A binder for this rhodanese domain-containing protein from Odontellaceae faced a mixed chemical problem. The site combined helices rich in glutamate with neighbouring loops and small or nonpolar residues, so charges, exposed backbone and greasy surface all had to be accommodated side by side. The binder was a 117-residue nanobody, numbered sequentially rather than by an antibody scheme. All structures and binding outcomes here were computed, and none was measured.

Target sequence: MDLSSKEEVRKAASDPRVVFIDVRSHEEVSLKSLKRPYIHAPCVVTECNRLEEEGEKLVPEKDVPIVLFCRSGRRASKAKEVLQGMGYTNIFNAGGITDLDHLFED

Starting nanobody: QVQLQESGGGLVEAGGSLRLSCLGSGLNSNLLFMGWFRQAPGKEREFVASIRAKDGRLNYADSVKGRFTISRDNAKNTVYLQMSSLKPEDTAVYYCAGIFRGSPSVWGQGTQVTVSS

The two are predicted to dock like this:
């Protein structure tokens, strides 16, 4: 599992161009969602269909910081592989939404 | 079912060139990307280069742009990584990977590249 460090995620999250992508299921998002703007692109551990089909529409700029999160980071790791293959170069796996929320508490 | 086999690694002097090959067997229409990653001792595996299966679009890590070229020979089911202007920092085990829709990624066994100063 390819988790980024807290410092890498914090630096990416402070960039005004940052794109947050929630790769959890629709049900998970309906129960709890990030309190900042985000794109919802559901993945399972083996596939990320919306990112594959719509990723360039969703995130037109290939160099913007992208912060991926799910419940624990496993689905986000798959999403990172897919996005890297699509040419995105500035991608961070923040792990779970809870870990990401802690970065914003201060 | 899907298997990837790297070859072409070895010892090379700084400034030199080396070509890695990745032979794929059992590839299918769910293939999204073929790519190269590398891992140096004590470091995390990092992206090097990829080629998108459906249209051949290429992407490179900043650290290798202008020095490495990825290419694919569909008739031979082989992906290449042409490495030039090699630096000691390029020393790593290089892995070929296939990223698929609907199934886990498949990785080769790795091939060692050692760049001496």
């Amino acid at each position: 599992m390819d988790l980024s460090s807290k410092e890498e995620v914090r630096k990416a999250a402070s960039d005004p161009r940052v794109v947050f992508i929630d790769v959890r299921s629709h049900e998970e998002v309906s129960l709890k969602s990030l309190k900042r703007p985000y794109i919802h692109a559901p993945c399972v551990v083996t596939e990320c269909n919306r990112l594959e089909e719509e990723g360039e529409k969703l995130v037109p700029e290939k160099d913007v910081p992208i912060v991926l999160f799910c419940r624990s980071g496993r689905r986000a790791s798959k999403a990172k592989e897919v996005l890297q293959g699509m040419g995105y170069t500035n991608i961070f796996n923040a792990g779970g939404i809870t870990d990401l929320d802690h970065l914003f508490e201060d | 079912q899907v298997q990837l086999q790297e070859s072409g690694g070895g010892l090379v002097e700084a400034g030199g060139s080396l070509r890695l090959s990745c032979l794929g067997s059992g590839l299918n229409s769910n293939l999204l990307f073929m790519g190269w990653f590398r891992q140096a001792p004590g470091k995390e595996r990092e992206f090097v280069a990829s080629i998108r299966a459906k249209d051949g679009r290429l992407n490179y890590a900043d650290s290798v742009k202008g020095r490495f070229t990825i290419s694919r020979d569909n008739a031979k089911n082989t992906v290449y990584l042409q490495m030039s202007s090699l630096k000691p920092e390029d020393t790593a085990v290089y892995y070929c990977a296939g990223i698929f829709r609907g199934s886990p990624s498949v990785w080769g066994q790795g091939t060692q590249v050692t760049v001496s100063s």

## Candidate 1: position 102

The binder's glycine 102, in CDR3, was changed to lysine. The glycine had only grazed the target's Thr46 and Glu47. The result was a predicted improvement in binding, and this became the best design so far. Lys102 lay against Glu47 and formed a backbone-to-backbone hydrogen bond with Thr46, while the binder's Asn59 met the target's Met86. A less flexible, positively charged residue may have suited this acidic loop.

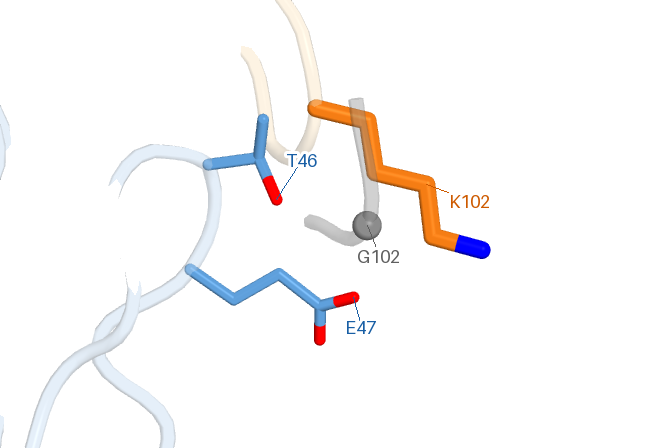
Glycine 102 to lysine beside Thr46 and Glu47, with the old side chain gray, the new one orange and target residues blue. Throughout, dashed lines are the polar contacts of just the one model drawn; the description keeps to bonds found in a majority of the models.

## Candidate 2: position 105

Serine 105, a CDR3 residue hydrogen-bonded to the target's Glu81, was changed to tyrosine. The computed effect was much weaker binding, and the serine stayed. Tyr105 rested on Glu81 and bonded to its backbone instead, which was probably a poor substitute for the short serine's bond to the carboxylate.

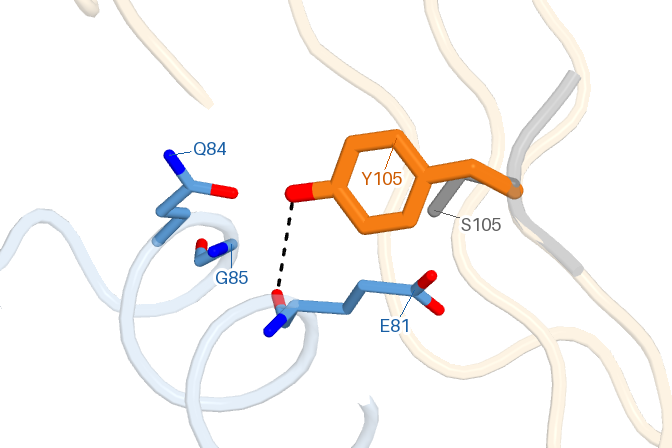
Serine 105 to tyrosine, with the target's Glu81, Gln84 and Gly85.

## Candidate 3: position 99

Isoleucine 99 in CDR3, which leaned on the target's Glu81, was changed to tyrosine. Recognition was predicted to deteriorate sharply, so the change was dropped. Tyr99 only skimmed Glu81 and Val82, suggesting that the hydroxyl-tipped ring could not settle where isoleucine had.

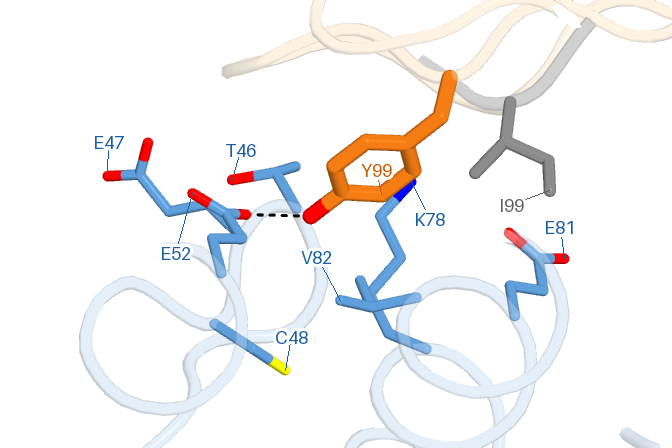
Isoleucine 99 to tyrosine, with target residues including Lys78, Glu81 and Val82.

## Candidate 4: position 33

Phenylalanine 33 in CDR1, which covered the target's Gly85 and Met86, was changed to tyrosine. This candidate was expected to bind about as avidly as the best design so far and did not replace it. Tyr33 covered the same residues, although the binder's Asn59 lost touch with Met86. The ring apparently did the work, and the hydroxyl added little.

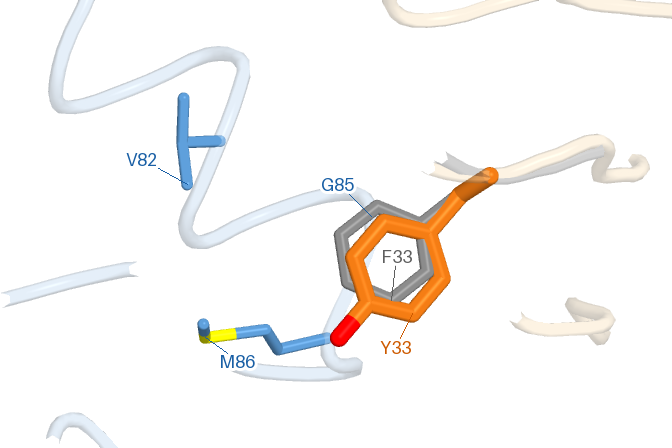
Phenylalanine 33 to tyrosine, with the target's Val82, Gly85 and Met86.

## Candidate 5: position 52

The binder's arginine 52, in CDR2, made only slight contact with the target's Glu52 and was changed to leucine. A steep decline in predicted binding followed, and arginine was retained. The candidate could not be placed reliably on the target. A positive charge near an acidic helix may have mattered even without close contact.

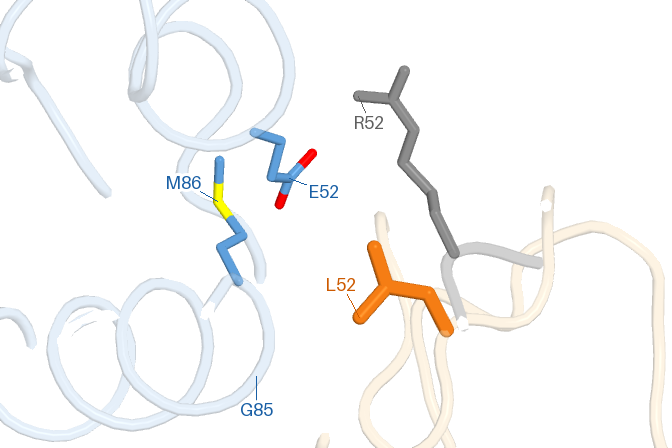
Arginine 52 to leucine, with the target's Glu52, Gly85 and Met86.

## Candidate 6: position 99

Isoleucine 99, still against the target's Glu81, was changed to phenylalanine. Modelled binding was neither appreciably stronger nor weaker, and isoleucine remained. Phe99 spread over Glu81, Gln84 and Gly85, but the binder's Phe37 left Gln84, and Ser105 bonded to Glu81 through its backbone instead of its side chain. Gains and losses seemed to cancel. Since a plain ring was tolerated, tyrosine's difficulty here probably lay in its hydroxyl.

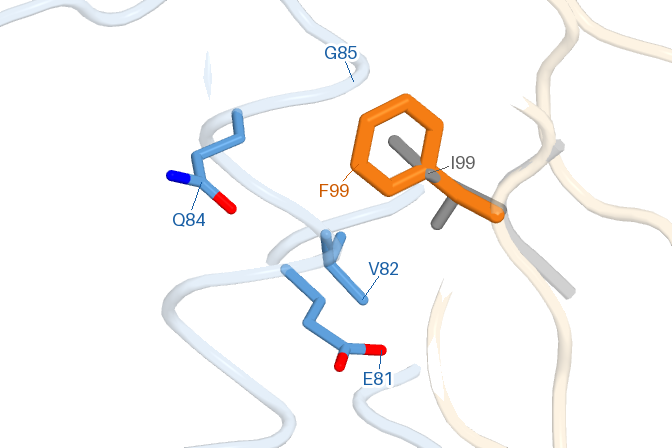
Isoleucine 99 to phenylalanine, with the target's Glu81, Val82, Gln84 and Gly85.

## Candidate 7: position 30

Asparagine 30 in CDR1, which had no lasting contact with the target, was changed to serine. Recognition was predicted to improve, making this the best design so far. Ser30 had no lasting contact either, but the backbones of the binder's Arg101 and Ser105 gained hydrogen bonds to the target's Thr46 and Glu81, respectively. The benefit was presumably indirect, perhaps through how CDR3 sat.

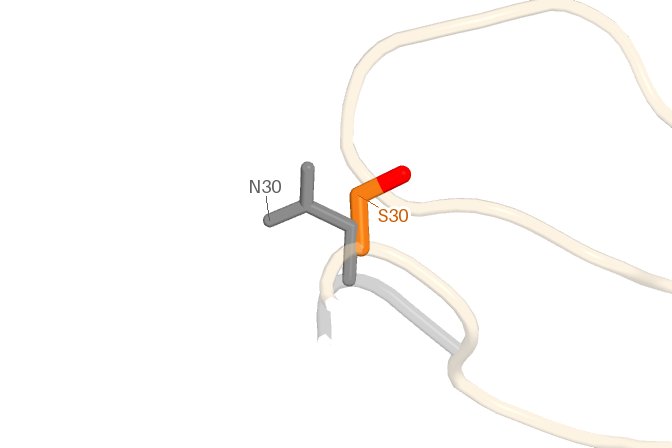
Asparagine 30 to serine, with no target residue near enough to be drawn.

## Candidate 8: position 102

Lysine 102, by now only brushing the target's Thr46, Glu47 and Lys78, was changed back to glycine. This binder was expected to bind far less avidly, so lysine was kept. The backbone of Gly102 bonded to Thr46, but the backbone bonds from the binder's Arg101 and Ser105 disappeared. Lysine may have been valuable more for steadying CDR3 than for its own contacts.

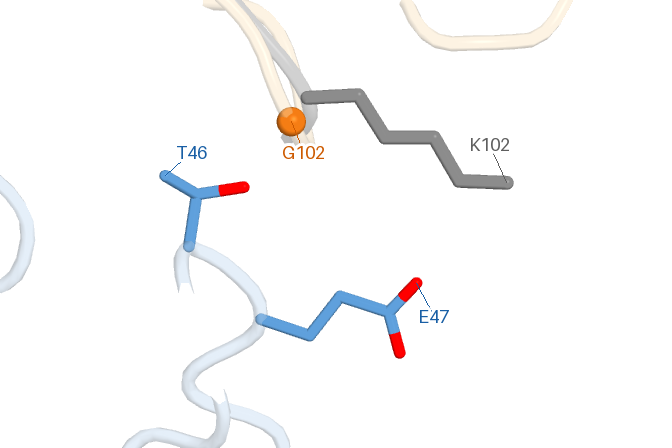
Lysine 102 to glycine, with the target's Thr46 and Glu47.

## Candidate 9: position 100

Phenylalanine 100 in CDR3, whose backbone was hydrogen-bonded to the target's Lys78, was changed to proline. This brought a large predicted decline in binding and was discarded. No dependable bound structure emerged. Proline restricts the backbone and may have bent the loop away from Lys78, though losing the aromatic ring could also have mattered.

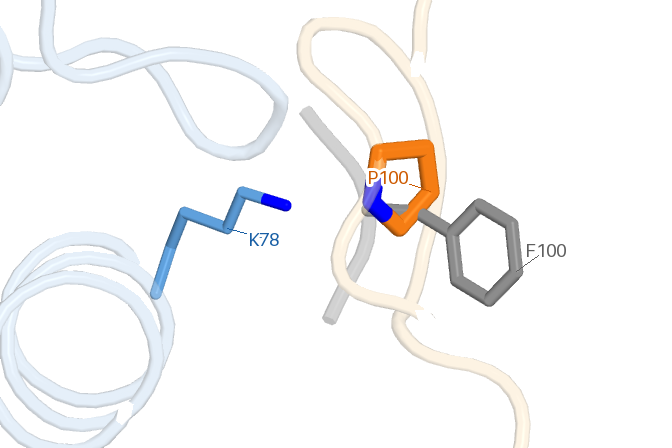
Phenylalanine 100 to proline, with the target's Lys78.

## Candidate 10: position 105

Serine 105, now bonded to the target's Glu81 through both backbone and side chain, was changed to aspartate. Computed binding became far weaker, and the change was set aside. The position of the binder on the target was uncertain. Aspartate would have replaced a hydrogen-bond donor with a negative charge, probably repelling Glu81.

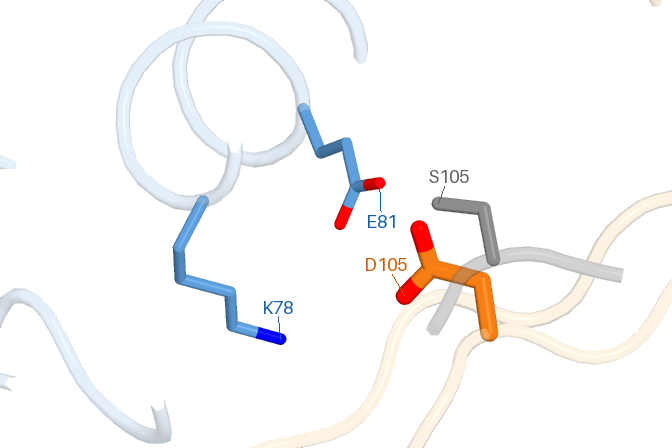
Serine 105 to aspartate, with the target's Lys78 and Glu81.

## Candidate 11: position 32

Leucine 32 in CDR1, which sat against the target's Glu52, was changed to arginine. Predicted recognition deteriorated greatly, and leucine stayed. Yet Arg32 formed salt bridges with Glu47 and Glu52, bonded to the Thr46 backbone and touched Val82, while the binder's Arg52 and Lys54 paired with the target's Glu52 and Glu53. The binder's Arg101, however, lost its hold on Thr46, Glu47 and Glu52. The new arginine had apparently displaced a better-placed one.

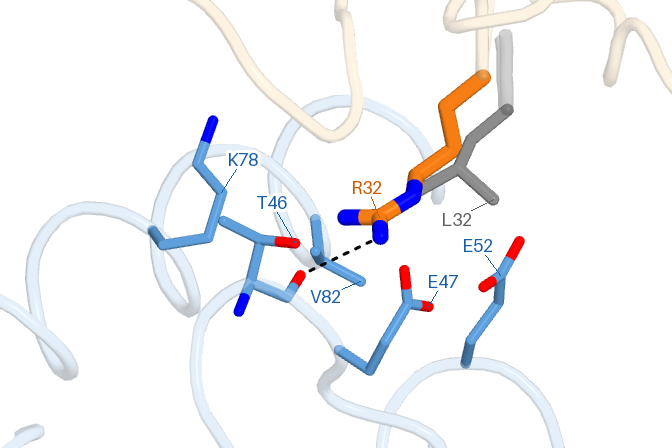
Leucine 32 to arginine, with the target's Thr46, Glu47, Glu52, Lys78 and Val82.

## Candidate 12: position 105

Serine 105, with its backbone and side-chain bonds to the target's Glu81, was changed to tyrosine, this time with Ser30 present. The candidate was expected to bind much less avidly than the best design so far and was not adopted. It yielded no trustworthy binding geometry. Together, the changes at this position suggested a need for a small, neutral donor.

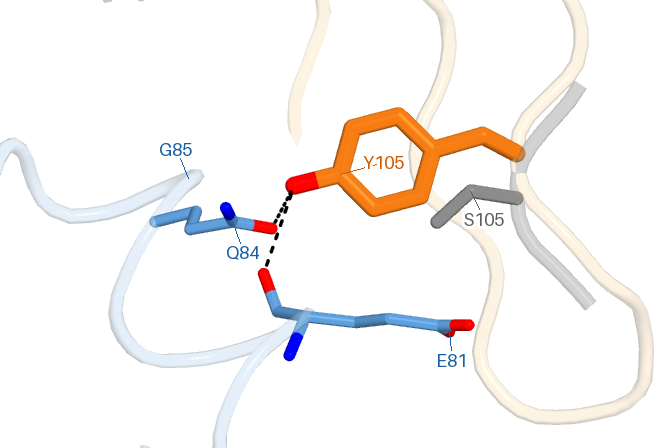
Serine 105 to tyrosine, near the target's Glu81, Gln84 and Gly85.

## Candidate 13: position 50

Serine 50 in CDR2, hydrogen-bonded to the backbone of the target's Gly85, was changed to threonine. Predicted binding improved, and this became the best design so far. Thr50 preserved the bond and also nestled against Gly85. Glycine leaves a helix surface open, and threonine's extra methyl group probably filled some of that space.

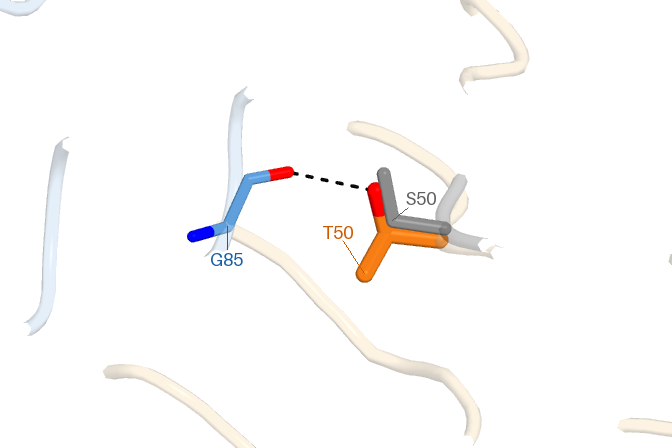
Serine 50 to threonine, with the target's Gly85.

## Candidate 14: position 52

The binder's arginine 52, still only grazing the target's Glu52, was changed to leucine with Thr50 now in place. The modelled effect was far weaker binding, so arginine stayed. Again no reliable complex was obtained. The sparse contacts did not explain this, although longer-range attraction remained plausible.

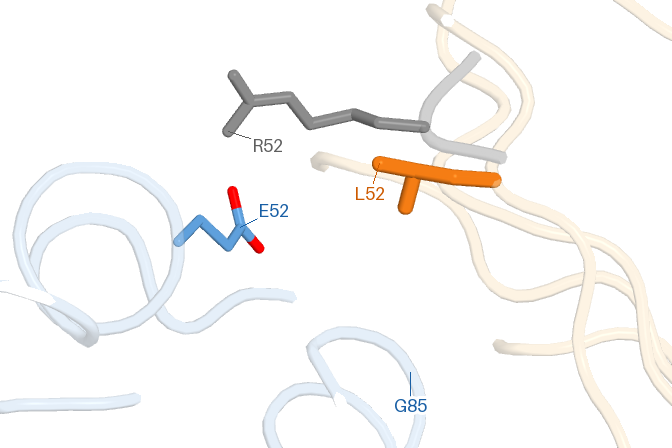
Arginine 52 to leucine, with the target's Glu52 and Gly85.

## Candidate 15: position 101

Arginine 101 in CDR3 was changed to asparagine. It had formed a salt bridge with the target's Glu52, lain along Glu47 and bonded through its backbone to Thr46. Recognition was predicted to fall off severely, and the change was abandoned. Asn101 made only glancing contact with Thr46 through Asn49. The binder's Lys102 engaged Thr46 and Glu47 instead, but Ser105 lost its backbone bond to Glu81. Asparagine evidently lacked the reach and charge to hold Glu52.

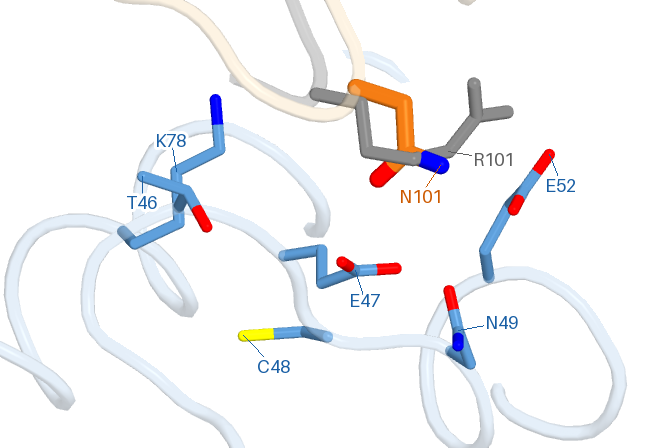
Arginine 101 to asparagine, with target residues including Thr46, Glu47 and Glu52.

## Candidate 16: position 57

Arginine 57 in CDR2, which formed a salt bridge with the target's Glu56, was changed to isoleucine. This binder was expected to bind far less avidly, and arginine was retained. Ile57 found no steady partner, and although the binder's Lys102 touched Thr46, Arg101 and Ser105 lost their backbone bonds. The salt bridge may have helped orient the whole nanobody.

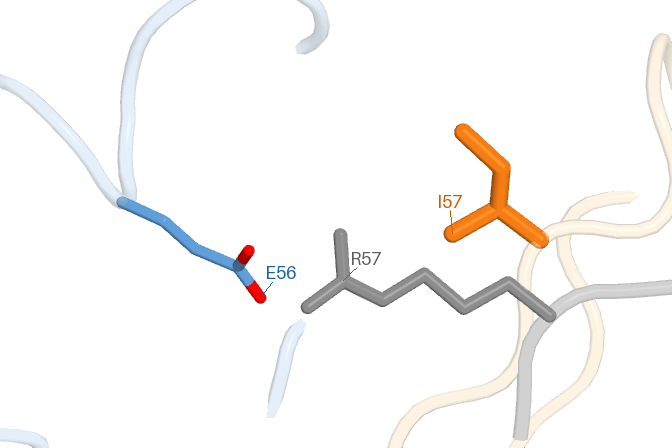
Arginine 57 to isoleucine, with the target's Glu56.

## The final design

The best design overall was candidate 13, which combined glycine 102 to lysine, asparagine 30 to serine and serine 50 to threonine. It was predicted to bind far better than the starting nanobody, with a confidently modelled interface.

Final nanobody: QVQLQESGGGLVEAGGSLRLSCLGSGLNSSLLFMGWFRQAPGKEREFVATIRAKDGRLNYADSVKGRFTISRDNAKNTVYLQMSSLKPEDTAVYYCAGIFRKSPSVWGQGTQVTVSS

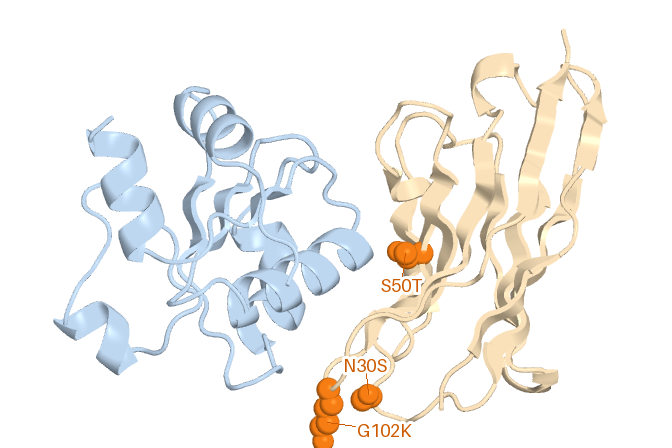
The final complex, with the target pale blue, the binder pale orange and side chains that differ from the start as orange spheres.

## What the target wanted

The predictions favored long, positive side chains facing the target's acidic surface: Arg101 at Glu52, Arg57 at Glu56, and Arg52 and Lys102 nearby. They also favored small hydroxyl-bearing residues, with Ser105 at Glu81, Thr50 at Gly85 and, indirectly, Ser30. Nonpolar packing came from the binder's Leu32 on Glu52, an aromatic ring at position 33 over Gly85 and Met86, and isoleucine or phenylalanine at position 99 against Glu81. Backbone bonds from CDR3 to the target's Thr46, Lys78 and Glu81 completed the core of the interface.

The predictions disfavored bulk or negative charge at binder position 105, tyrosine at 99, proline at 100, glycine at 102, and neutral replacements for the arginines at 52, 57 and 101. They also disfavored arginine at 32, where extra salt bridges came at the expense of the contacts made by Arg101.